Antibody Fv designs against a bacterial acyl carrier protein

The target is a bacterial acyl carrier protein, the small acidic protein that holds growing acyl chains during fatty acid synthesis.

Target sequence: MGTEILAIRVKRVISEVLGVPEYEVTDEAIFVEDLGADSLDIVELVMALEEEFDHDVPENSLADLRTVGDVVNYLTSHKDSL

The binder is an antibody Fv of 223 residues. Starting sequences: VH: EVKLLESGPGLVQPSQTLSLTCTVSGFSLSRREVSWVRQPPGKGLEWIAAIKWDGDKKYNSALKSRLSINRDTSKSQVFLKMNSLQTEDTAIYFCTRRKGLSQFDYWGPGTMVTVSS VL: DIQMTQSPPSLSASLGDKVTITCQASQDIKRYLAWYQQKPGKAPRQLIRYALLLELGTPSRFSGSGSGRDFSFSISNVASEDIASYYCLQIRSGYTFGAGTKLEIK

Folding the sequences together gives this model.
Amino acid sequence: MGTEILAIRVKRVISEVLGVPEYEVTDEAIFVEDLGADSLDIVELVMALEEEFDHDVPENSLADLRTVGDVVNYLTSHKDSL
Amino acid sequence: EVKLLESGPGLVQPSQTLSLTCTVSGFSLSRREVSWVRQPPGKGLEWIAAIKWDGDKKYNSALKSRLSINRDTSKSQVFLKMNSLQTEDTAIYFCTRRKGLSQFDYWGPGTMVTVSS
Amino acid sequence: DIQMTQSPPSLSASLGDKVTITCQASQDIKRYLAWYQQKPGKAPRQLIRYALLLELGTPSRFSGSGSGRDFSFSISNVASEDIASYYCLQIRSGYTFGAGTKLEIK
């Protein structure tokens, strides 16, 4: 899967889980400040992404995922990780 | 503070058209989906219709031919019309906000609609 | 359309009991299921989202589990404030509530 297609899928999941318009889900968007996510929203989003991409996200990685771009970059760089 | 409040006619006669209004505050209709859910007295909850952030509409397939949902985003209002009312349409009608894939997080107090001749 | 079969339709429990309510979907809904509590005369209140995540303010004695088509909701140590009707809701495709379970304390 190409990087651009992965980013589109990630942003669609974010839009669906958080209930925000797709046009607001930019790479620069901050989950809490810009998209209104609380801590439970972030847990739900991570679980939804893990199911969508069949890829576990370690708990200690969550603190580094502040923006949509952070998530896209994480998944892009880890999609083939073992 | 997120709030939703339903308003409607209370009593209507069979074959008439129901018109309900949900007035919202604390969020924008251009950013959140709102649904209508009804509950006949002593019975369970039934989802009726939704209008999404982009204006797309969804209807309960069993009721679709009688339903129309619309909104006025500048007035923060969602409207539900239901044609050809029958006594079985007697229910409390709630509006509620969808927050995402798995939840309706805020609900109005509901408005009772009685369909009786 | 996705059908939701919720059972039992009613429960009678003593204080301190553990009770379990189930919902079965007619097709795979992943974890796109929520659990609601409704007290008489009130709007429903969401207790659990995504099948297993407790909402803020939901007591830890409540729990949910399951994925796919089979889901469970449990109350450990039932208290008098738990007298209510409980509903599951699927949101994978359209929106379908279960028929509800009325919990009474004997």
């Amino acid at each position: 899967m190409g990087t651009e297609i992965l980013a589109i899928r990630v942003k669609r999941v974010i839009s669906e889980v958080l209930g925000v318009p797709e046009y607001e889900v930019t790479d620069e968007a901050i989950f809490v400040e810009d998209l209104g996510a609380d801590s439970l929203d972030i847990v739900e989003l991570v679980m939804a992404l893990e199911e969508e991409f069949d890829h576990d996200v370690p708990e200690n990685s969550l603190a580094d995922l502040r923006t949509v771009g952070d998530v896209v970059n994480y998944l892009t760089s880890h999609k083939d990780s073992l | 503070e997120v709030k939703l409040l339903e308003s409607g006619p209370g009593l209507v006669q069979p074959s008439q058209t129901l018109s309900l209004t949900c007035t919202v505050s604390g969020f924008s209709l251009s950013r959140r989906e709102v649904s209508w859910v009804r509950q006949p007295p002593g019975k369970g909850l039934e989802w009726i219709a939704a209008i999404k952030w982009d204006g797309d509409k969804k209807y309960n397939s069993a009721l679709k031919s009688r339903l129309s949902i619309n909104r006025d985003t500048s007035k923060s209002q969602v409207f539900l019309k239901m044609n050809s009312l029958q006594t079985e349409d007697t229910a409390i009608y709630f509006c509620t906000r969808r927050k995402g894939l798995s939840q309706f997080d805020y609900w109005g107090p509901g408005t009772m609609v009685t369909v009786s001749s | 359309d996705i059908q939701m079969t919720q059972s039992p339709p009613s429960l009678s429990a003593s204080l301190g009991d553990k009770v379990t309510i189930t919902c079965q979907a007619s097709q795979d809904i992943k974890r796109y299921l929520a659990w609601y509590q409704q007290k008489p005369g009130k709007a429903p209140r969401q207790l659990i989202r995504y099948a297993l995540l407790l909402e803020l303010g939901t007591p830890s004695r409540f729990s949910g589990s399951g994925s796919g088509r089979d889901f469970s909701f449990s109350i450990s140590n039932v208290a008098s404030e738990d007298i209510a009707s409980y509903y599951c809701l699927q949101i994978r495709s359209g929106y379908t509530f279960g028929a509800g379970t009325k919990l009474e304390i004997k």

The site on the target comprises helical residues E16, V17, L18, E24, L40, D41, V43, E44, M47, A48 and E51, along with loop residues G19, V20, P21 and D38. Binder residues are always marked heavy or light and are numbered sequentially along each chain; unmarked residues belong to the target. All structures are computed, and each change in binding reflects how a prediction model rates the variant's interface, with nothing measured. Each variant is compared with the parent, the best design up to that point.

The first variant is heavy K99->Y / heavy S102->R / light L52->F. In CDR-H3, heavy K99 forms a salt bridge with D41 and heavy S102 hydrogen-bonds to E44, while light L52 in CDR-L2 rests against M47. The calculation strongly disfavors the combination and gives it no reliable pose. Losing a charge pair and enlarging the other two side chains could each contribute.

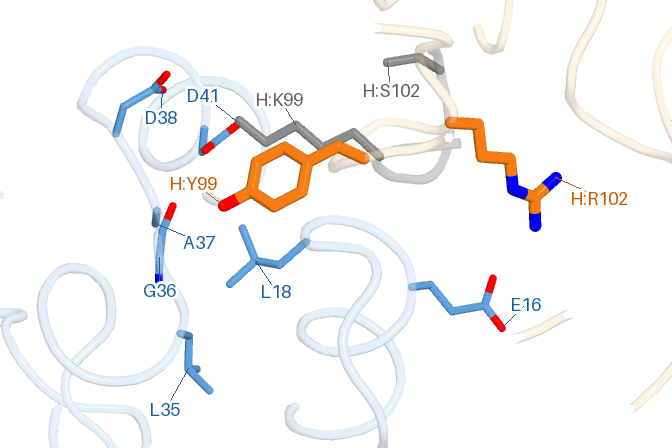
Heavy K99->Y / heavy S102->R overlaid on the parent's pose near E16, D38 and D41, with old side chains in gray, new ones in orange and target residues in blue. The close-ups each come from a single predicted structure, whose polar contacts are dashed; only those that persist from model to model count as bonds in the text.

Heavy G100->L adds a side chain in CDR-H3, where the glycine only grazes the stretch from E16 to G19. The result is a large predicted loss, with no dependable placement on the target. The loop probably needs the close approach or backbone freedom that glycine allows.

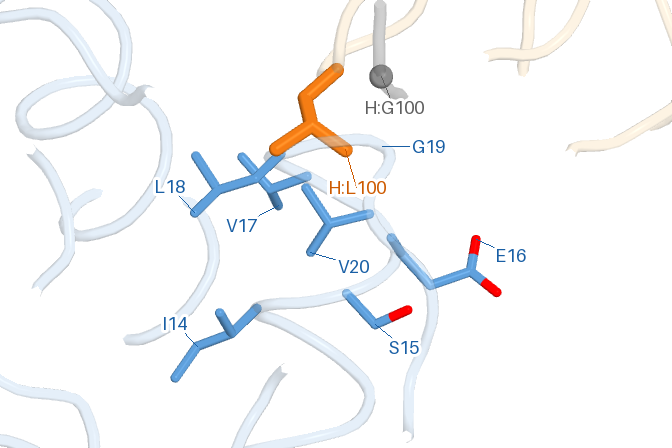
Heavy G100->L overlaid on the parent's pose beside target residues I14 to V20.

Light L53->I alters a CDR-L2 leucine that lies against L40, V43, E44 and M47. This variant is predicted to bind more weakly, and its pose is uncertain. Isoleucine is just as hydrophobic but branches nearer the backbone, so shape appears to matter on this patch.

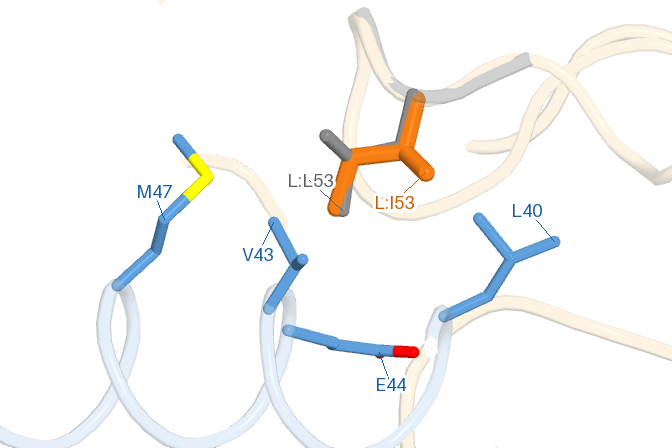
Light L53->I with target residues L40, V43, E44 and M47.

In CDR-L1, light K30->Y replaces a lysine that packs against E51. Binding is predicted to weaken sharply, and no clear pose emerges. A flexible, positive side chain likely suits the neighboring glutamate better than a neutral ring does.

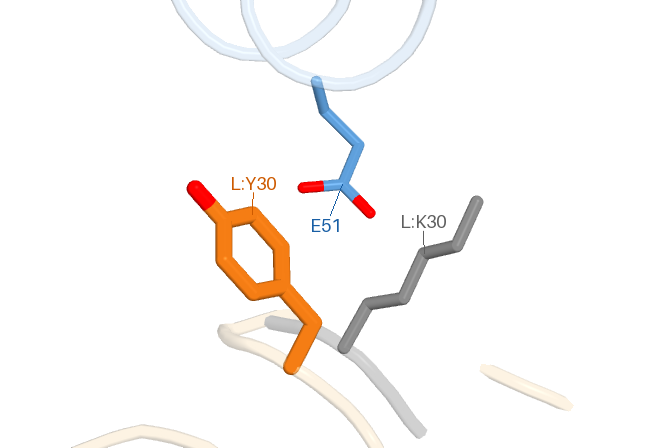
Light K30->Y beside target residue E51.

Heavy R32->E reverses a charge in CDR-H1, where the arginine hydrogen-bonds to the backbone of G19. The calculation disfavors it heavily and cannot settle on a complex. Glutamate cannot donate that bond, and it brings negative charge toward an already acidic protein, which may be the greater problem.

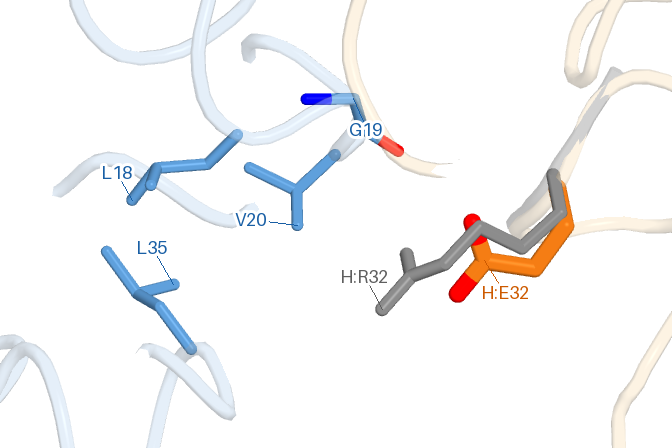
Heavy R32->E overlaid on the parent's pose near L18, G19, V20 and L35.

Light R31->N changes a CDR-L1 arginine that makes only marginal contact with E51. A predicted loss follows, again without a trustworthy pose. So faint a contact explains little, though the positive charge may attract the target from a distance.

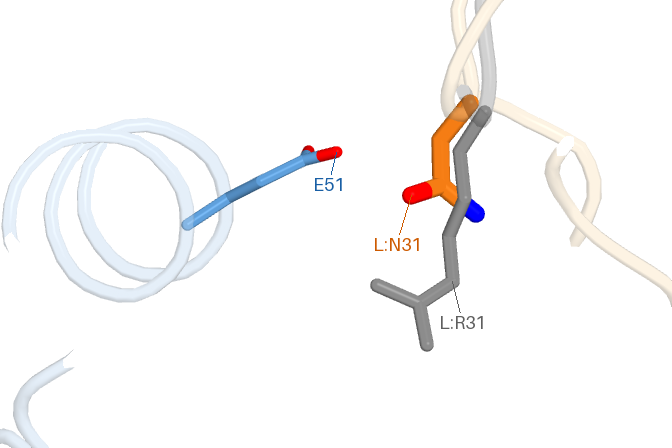
Light R31->N near target residue E51.

Heavy R31->H / heavy L101->H / light K30->H puts histidine into three loops. Heavy R31 lies on P21 and forms a salt bridge with E24, and light K30 meets E51. Heavy L101 packs against E16 and V17 and makes a backbone-to-backbone hydrogen bond with E16. The variant is predicted to bind far more weakly and has no well-defined pose. Histidine is mostly neutral, so the set trades away two positive charges and an aliphatic side chain, and their separate costs are unknown.

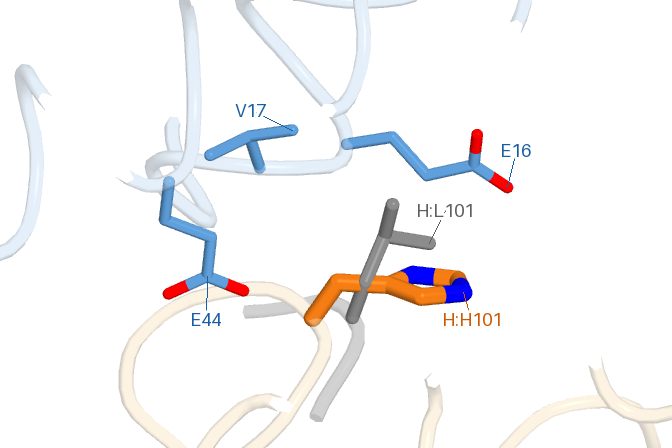
Heavy L101->H with target residues E16, V17 and E44.

Light R49->P affects a framework arginine just before CDR-L2 that packs on L40 and forms salt bridges with D41 and E44. The predicted loss is large, and the model cannot place the Fv with confidence. Proline offers nothing to these carboxylates and may also distort the backbone leading into the loop.

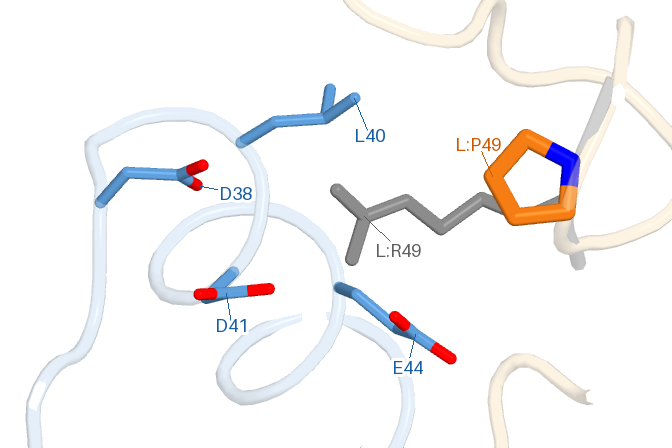
Light R49->P overlaid on the parent's pose near D38, L40, D41 and E44.

Light Y32->R replaces a CDR-L1 tyrosine that has no consistent contact with the target. The calculation favors this variant, and it becomes the parent. The new arginine only brushes E51, so the benefit probably comes from extra positive charge near an acidic surface more than from a close fit.

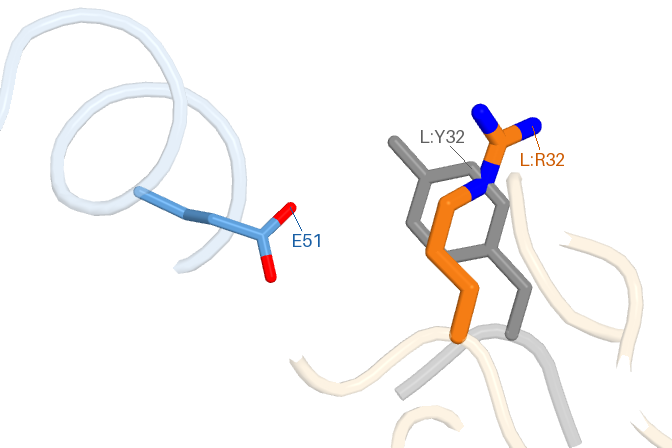
Light Y32->R near target residue E51.

Next comes heavy R98->T / heavy K99->T / light K30->G. Heavy R98 in CDR-H3 lightly touches E16, heavy K99 pairs with D41, and light K30 packs against E51. Together the substitutions are predicted to weaken binding greatly, leaving no credible pose. Each removes a positive charge near a target carboxylate, a plausible shared cause, although none is tested alone.

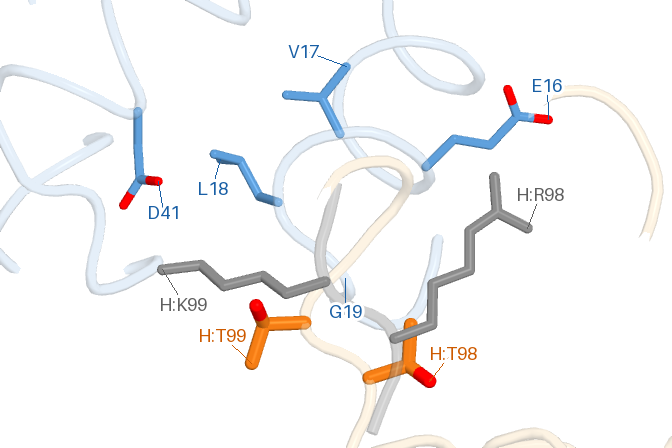
Heavy K99->T / heavy R98->T with target residues E16 to G19 and D41.

Heavy R32->M / light R49->W / light L56->E changes the arginine bonded to the G19 backbone, the arginine bridging D41 and E44, and a CDR-L2 leucine that skims D38 and L40. This set is strongly disfavored by the calculation, with the pose unresolved. Both arginines become neutral and a new acid is introduced near D38, so poorer charge matching is a likely explanation. The bulk of tryptophan may add to it.

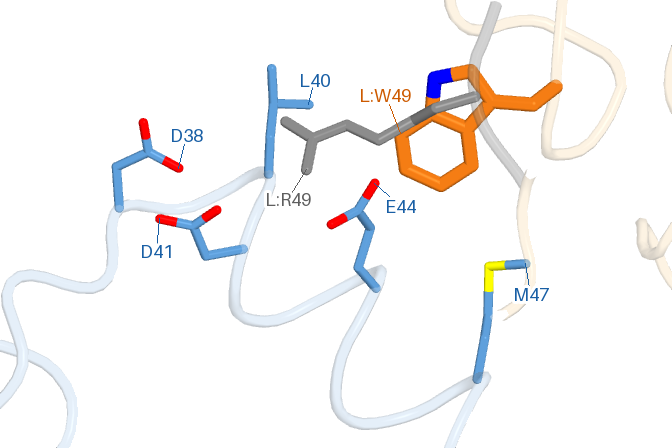
Light R49->W with target residues D38, L40, D41, E44 and M47.

Light Y50->R replaces a CDR-L2 tyrosine that lies across E44, M47 and A48 and hydrogen-bonds to E51. The variant is predicted to bind much more weakly, and no convincing complex forms. Even between glutamates, added positive charge apparently cannot replace a ring that covers nonpolar surface and positions a hydroxyl for E51.

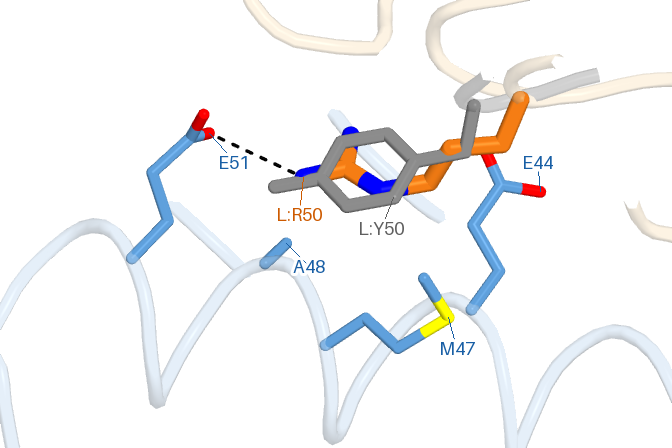
Light Y50->R with target residues E44, M47, A48 and E51.

Light E55->F changes a CDR-L2 glutamate that just reaches L40. It gives a large predicted loss and no reliable pose. The contacts do not explain this, since removing an acid and offering a hydrophobic ring to a leucine both look reasonable. The glutamate may help organize the binder's own surface.

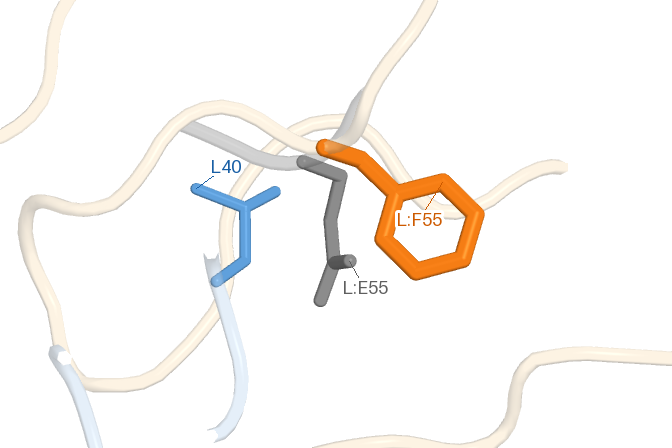
Light E55->F near target residue L40.

In heavy K99->D / heavy G100->R / light R32->E, the old residues are the lysine paired with D41, the glycine whose backbone hydrogen-bonds to that of V17 in this parent, and the arginine brushing E51. The calculation disfavors the variant by a wide margin and finds no firm pose. Two charge reversals put acids near acids while the glycine gains a long side chain, and any of these could be responsible.

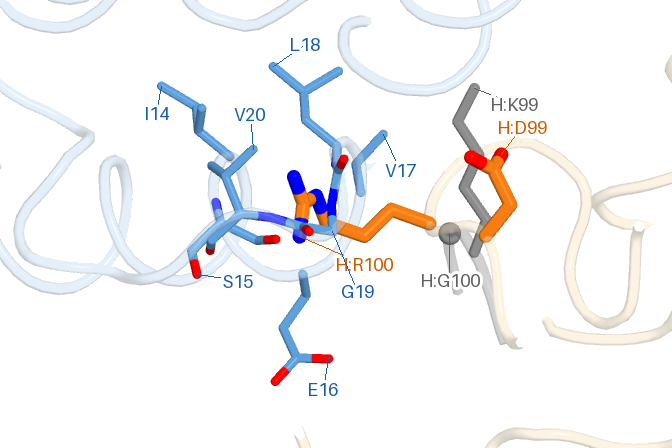
Heavy G100->R / heavy K99->D overlaid on the parent's pose beside target residues I14 to V20.

Heavy S102->K lengthens a serine that, in this parent, is only in slight contact with E44. Predicted binding falls steeply, and the placement is uncertain. Lysine could in principle pair with E44, but this result and the earlier set containing arginine here suggest that the position has little room for a long, positive side chain.

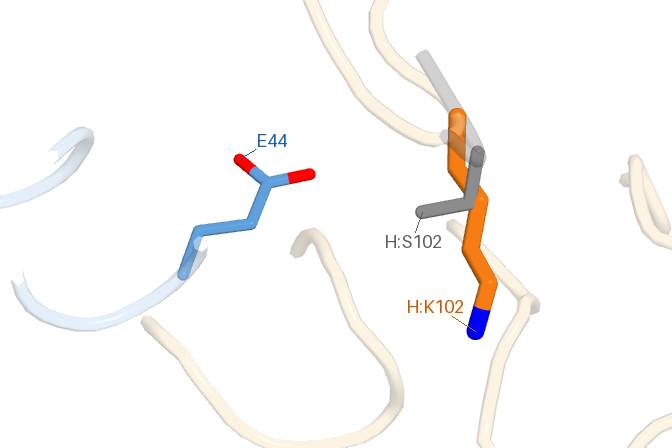
Heavy S102->K beside target residue E44.

Heavy G100->K returns to the glycine that bonds to the V17 backbone. The substitution is predicted to weaken binding. The lysine packs against V17, L18 and D41 and forms a salt bridge with D41, but heavy K99 loses its own bridge to D41 and light Y50 loses contact with A48. The new charge pair thus seems merely to replace an existing one while disturbing the fit. All the replacements tried here are consistent with a preference for glycine.

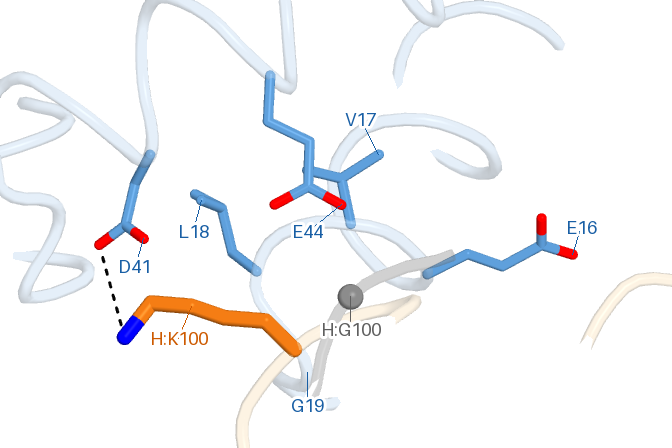
Heavy G100->K with target residues E16 to G19, D41 and E44.

Heavy W53->M / light R31->K / light L56->T involves both chains. Heavy W53 in CDR-H2 rests on P21 and Y23, and light L56 skims D38 and L40. In this parent, light R31 packs on M47 and has a hydrogen bond to E51 involving backbone. The set yields a predicted gain and is carried forward as the parent. The methionine lies along G19, V20 and P21, the lysine lightly touches M47 and E51, and the threonine just reaches L40. Flexible methionine may follow the target's loop better than tryptophan, and lysine keeps the charge that asparagine lacked, but no single substitution can be credited.

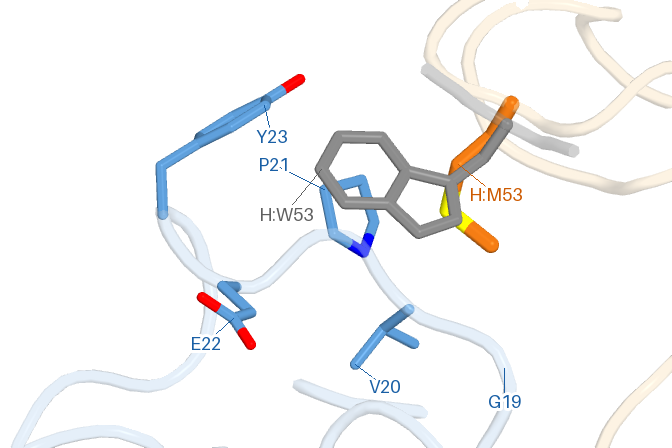
Heavy W53->M with target residues G19 to Y23.

Light Y95->F removes the hydroxyl from a CDR-L3 tyrosine that has no lasting target contact. The variant is predicted to bind more tightly, and the substitution is kept. The phenylalanine makes no lasting contact either, and heavy R32 loses its hydrogen bond to the G19 backbone. The contacts do not account for the gain, which may reflect altered packing within the Fv.

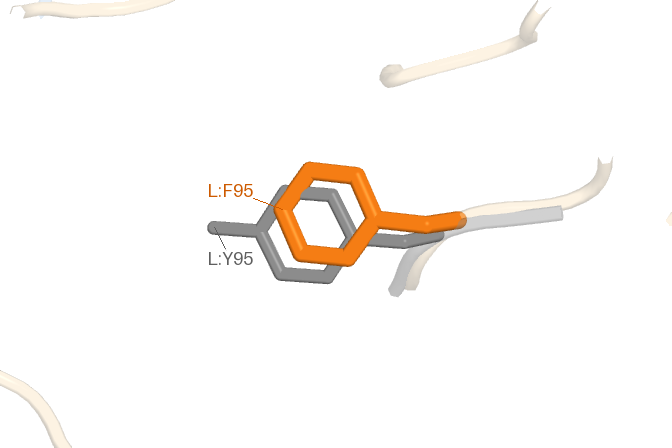
Light Y95->F, with no target residue near enough to be drawn.

The best design overall carries heavy W53->M / light R31->K / light Y32->R / light L56->T / light Y95->F. The calculation strongly favors it over the starting design, although confidence in its modelled interface is only moderate.

Final sequences: VH: EVKLLESGPGLVQPSQTLSLTCTVSGFSLSRREVSWVRQPPGKGLEWIAAIKMDGDKKYNSALKSRLSINRDTSKSQVFLKMNSLQTEDTAIYFCTRRKGLSQFDYWGPGTMVTVSS VL: DIQMTQSPPSLSASLGDKVTITCQASQDIKKRLAWYQQKPGKAPRQLIRYALLLETGTPSRFSGSGSGRDFSFSISNVASEDIASYYCLQIRSGFTFGAGTKLEIK

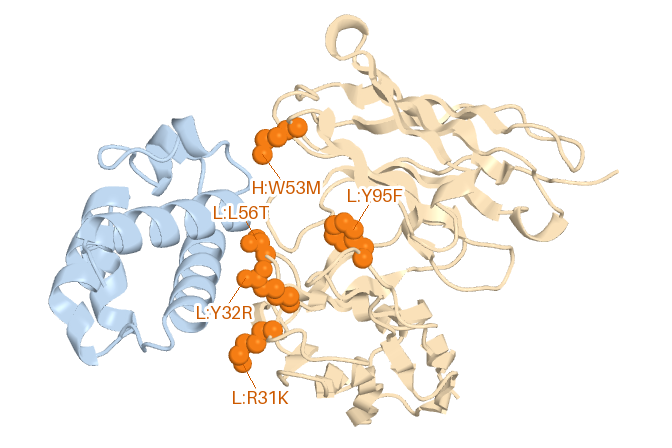
The final complex, with the target in pale blue, the binder in pale orange and side chains that differ from the start as orange spheres.

Against this target, the predictions favor positive side chains placed around a closely fitted nonpolar patch. In the final model, light R49 forms salt bridges with D41 and E44, light R32 with E16 and E51, and heavy R31 with E24, while light K30 packs against E51. The patch of L40, V43, M47 and A48 is covered by CDR-L2, where tyrosine is favored at light 50 and leucine at light 53, with light L52 also resting on M47.

On the heavy side, the predictions favor keeping heavy G100 and heavy S102 small. They flank heavy L101, which packs on E16 and V17 and bonds to their backbone, and the serine hydrogen-bonds to E44. Heavy M53 supplies nonpolar contact with P21. Every variant that replaces heavy K99 or heavy R32 is disfavored, although their original bonds are not among the final model's main contacts and the lysine is only changed in combinations.

The predictions argue against removing positive charge near the target's carboxylates, adding acids there, reshaping the CDR-L2 contacts or putting a ring in place of light E55. Extra positive charge is favored at light 32, where it displaces no contact, and disfavored where it replaces a fitted ring or a small CDR-H3 residue.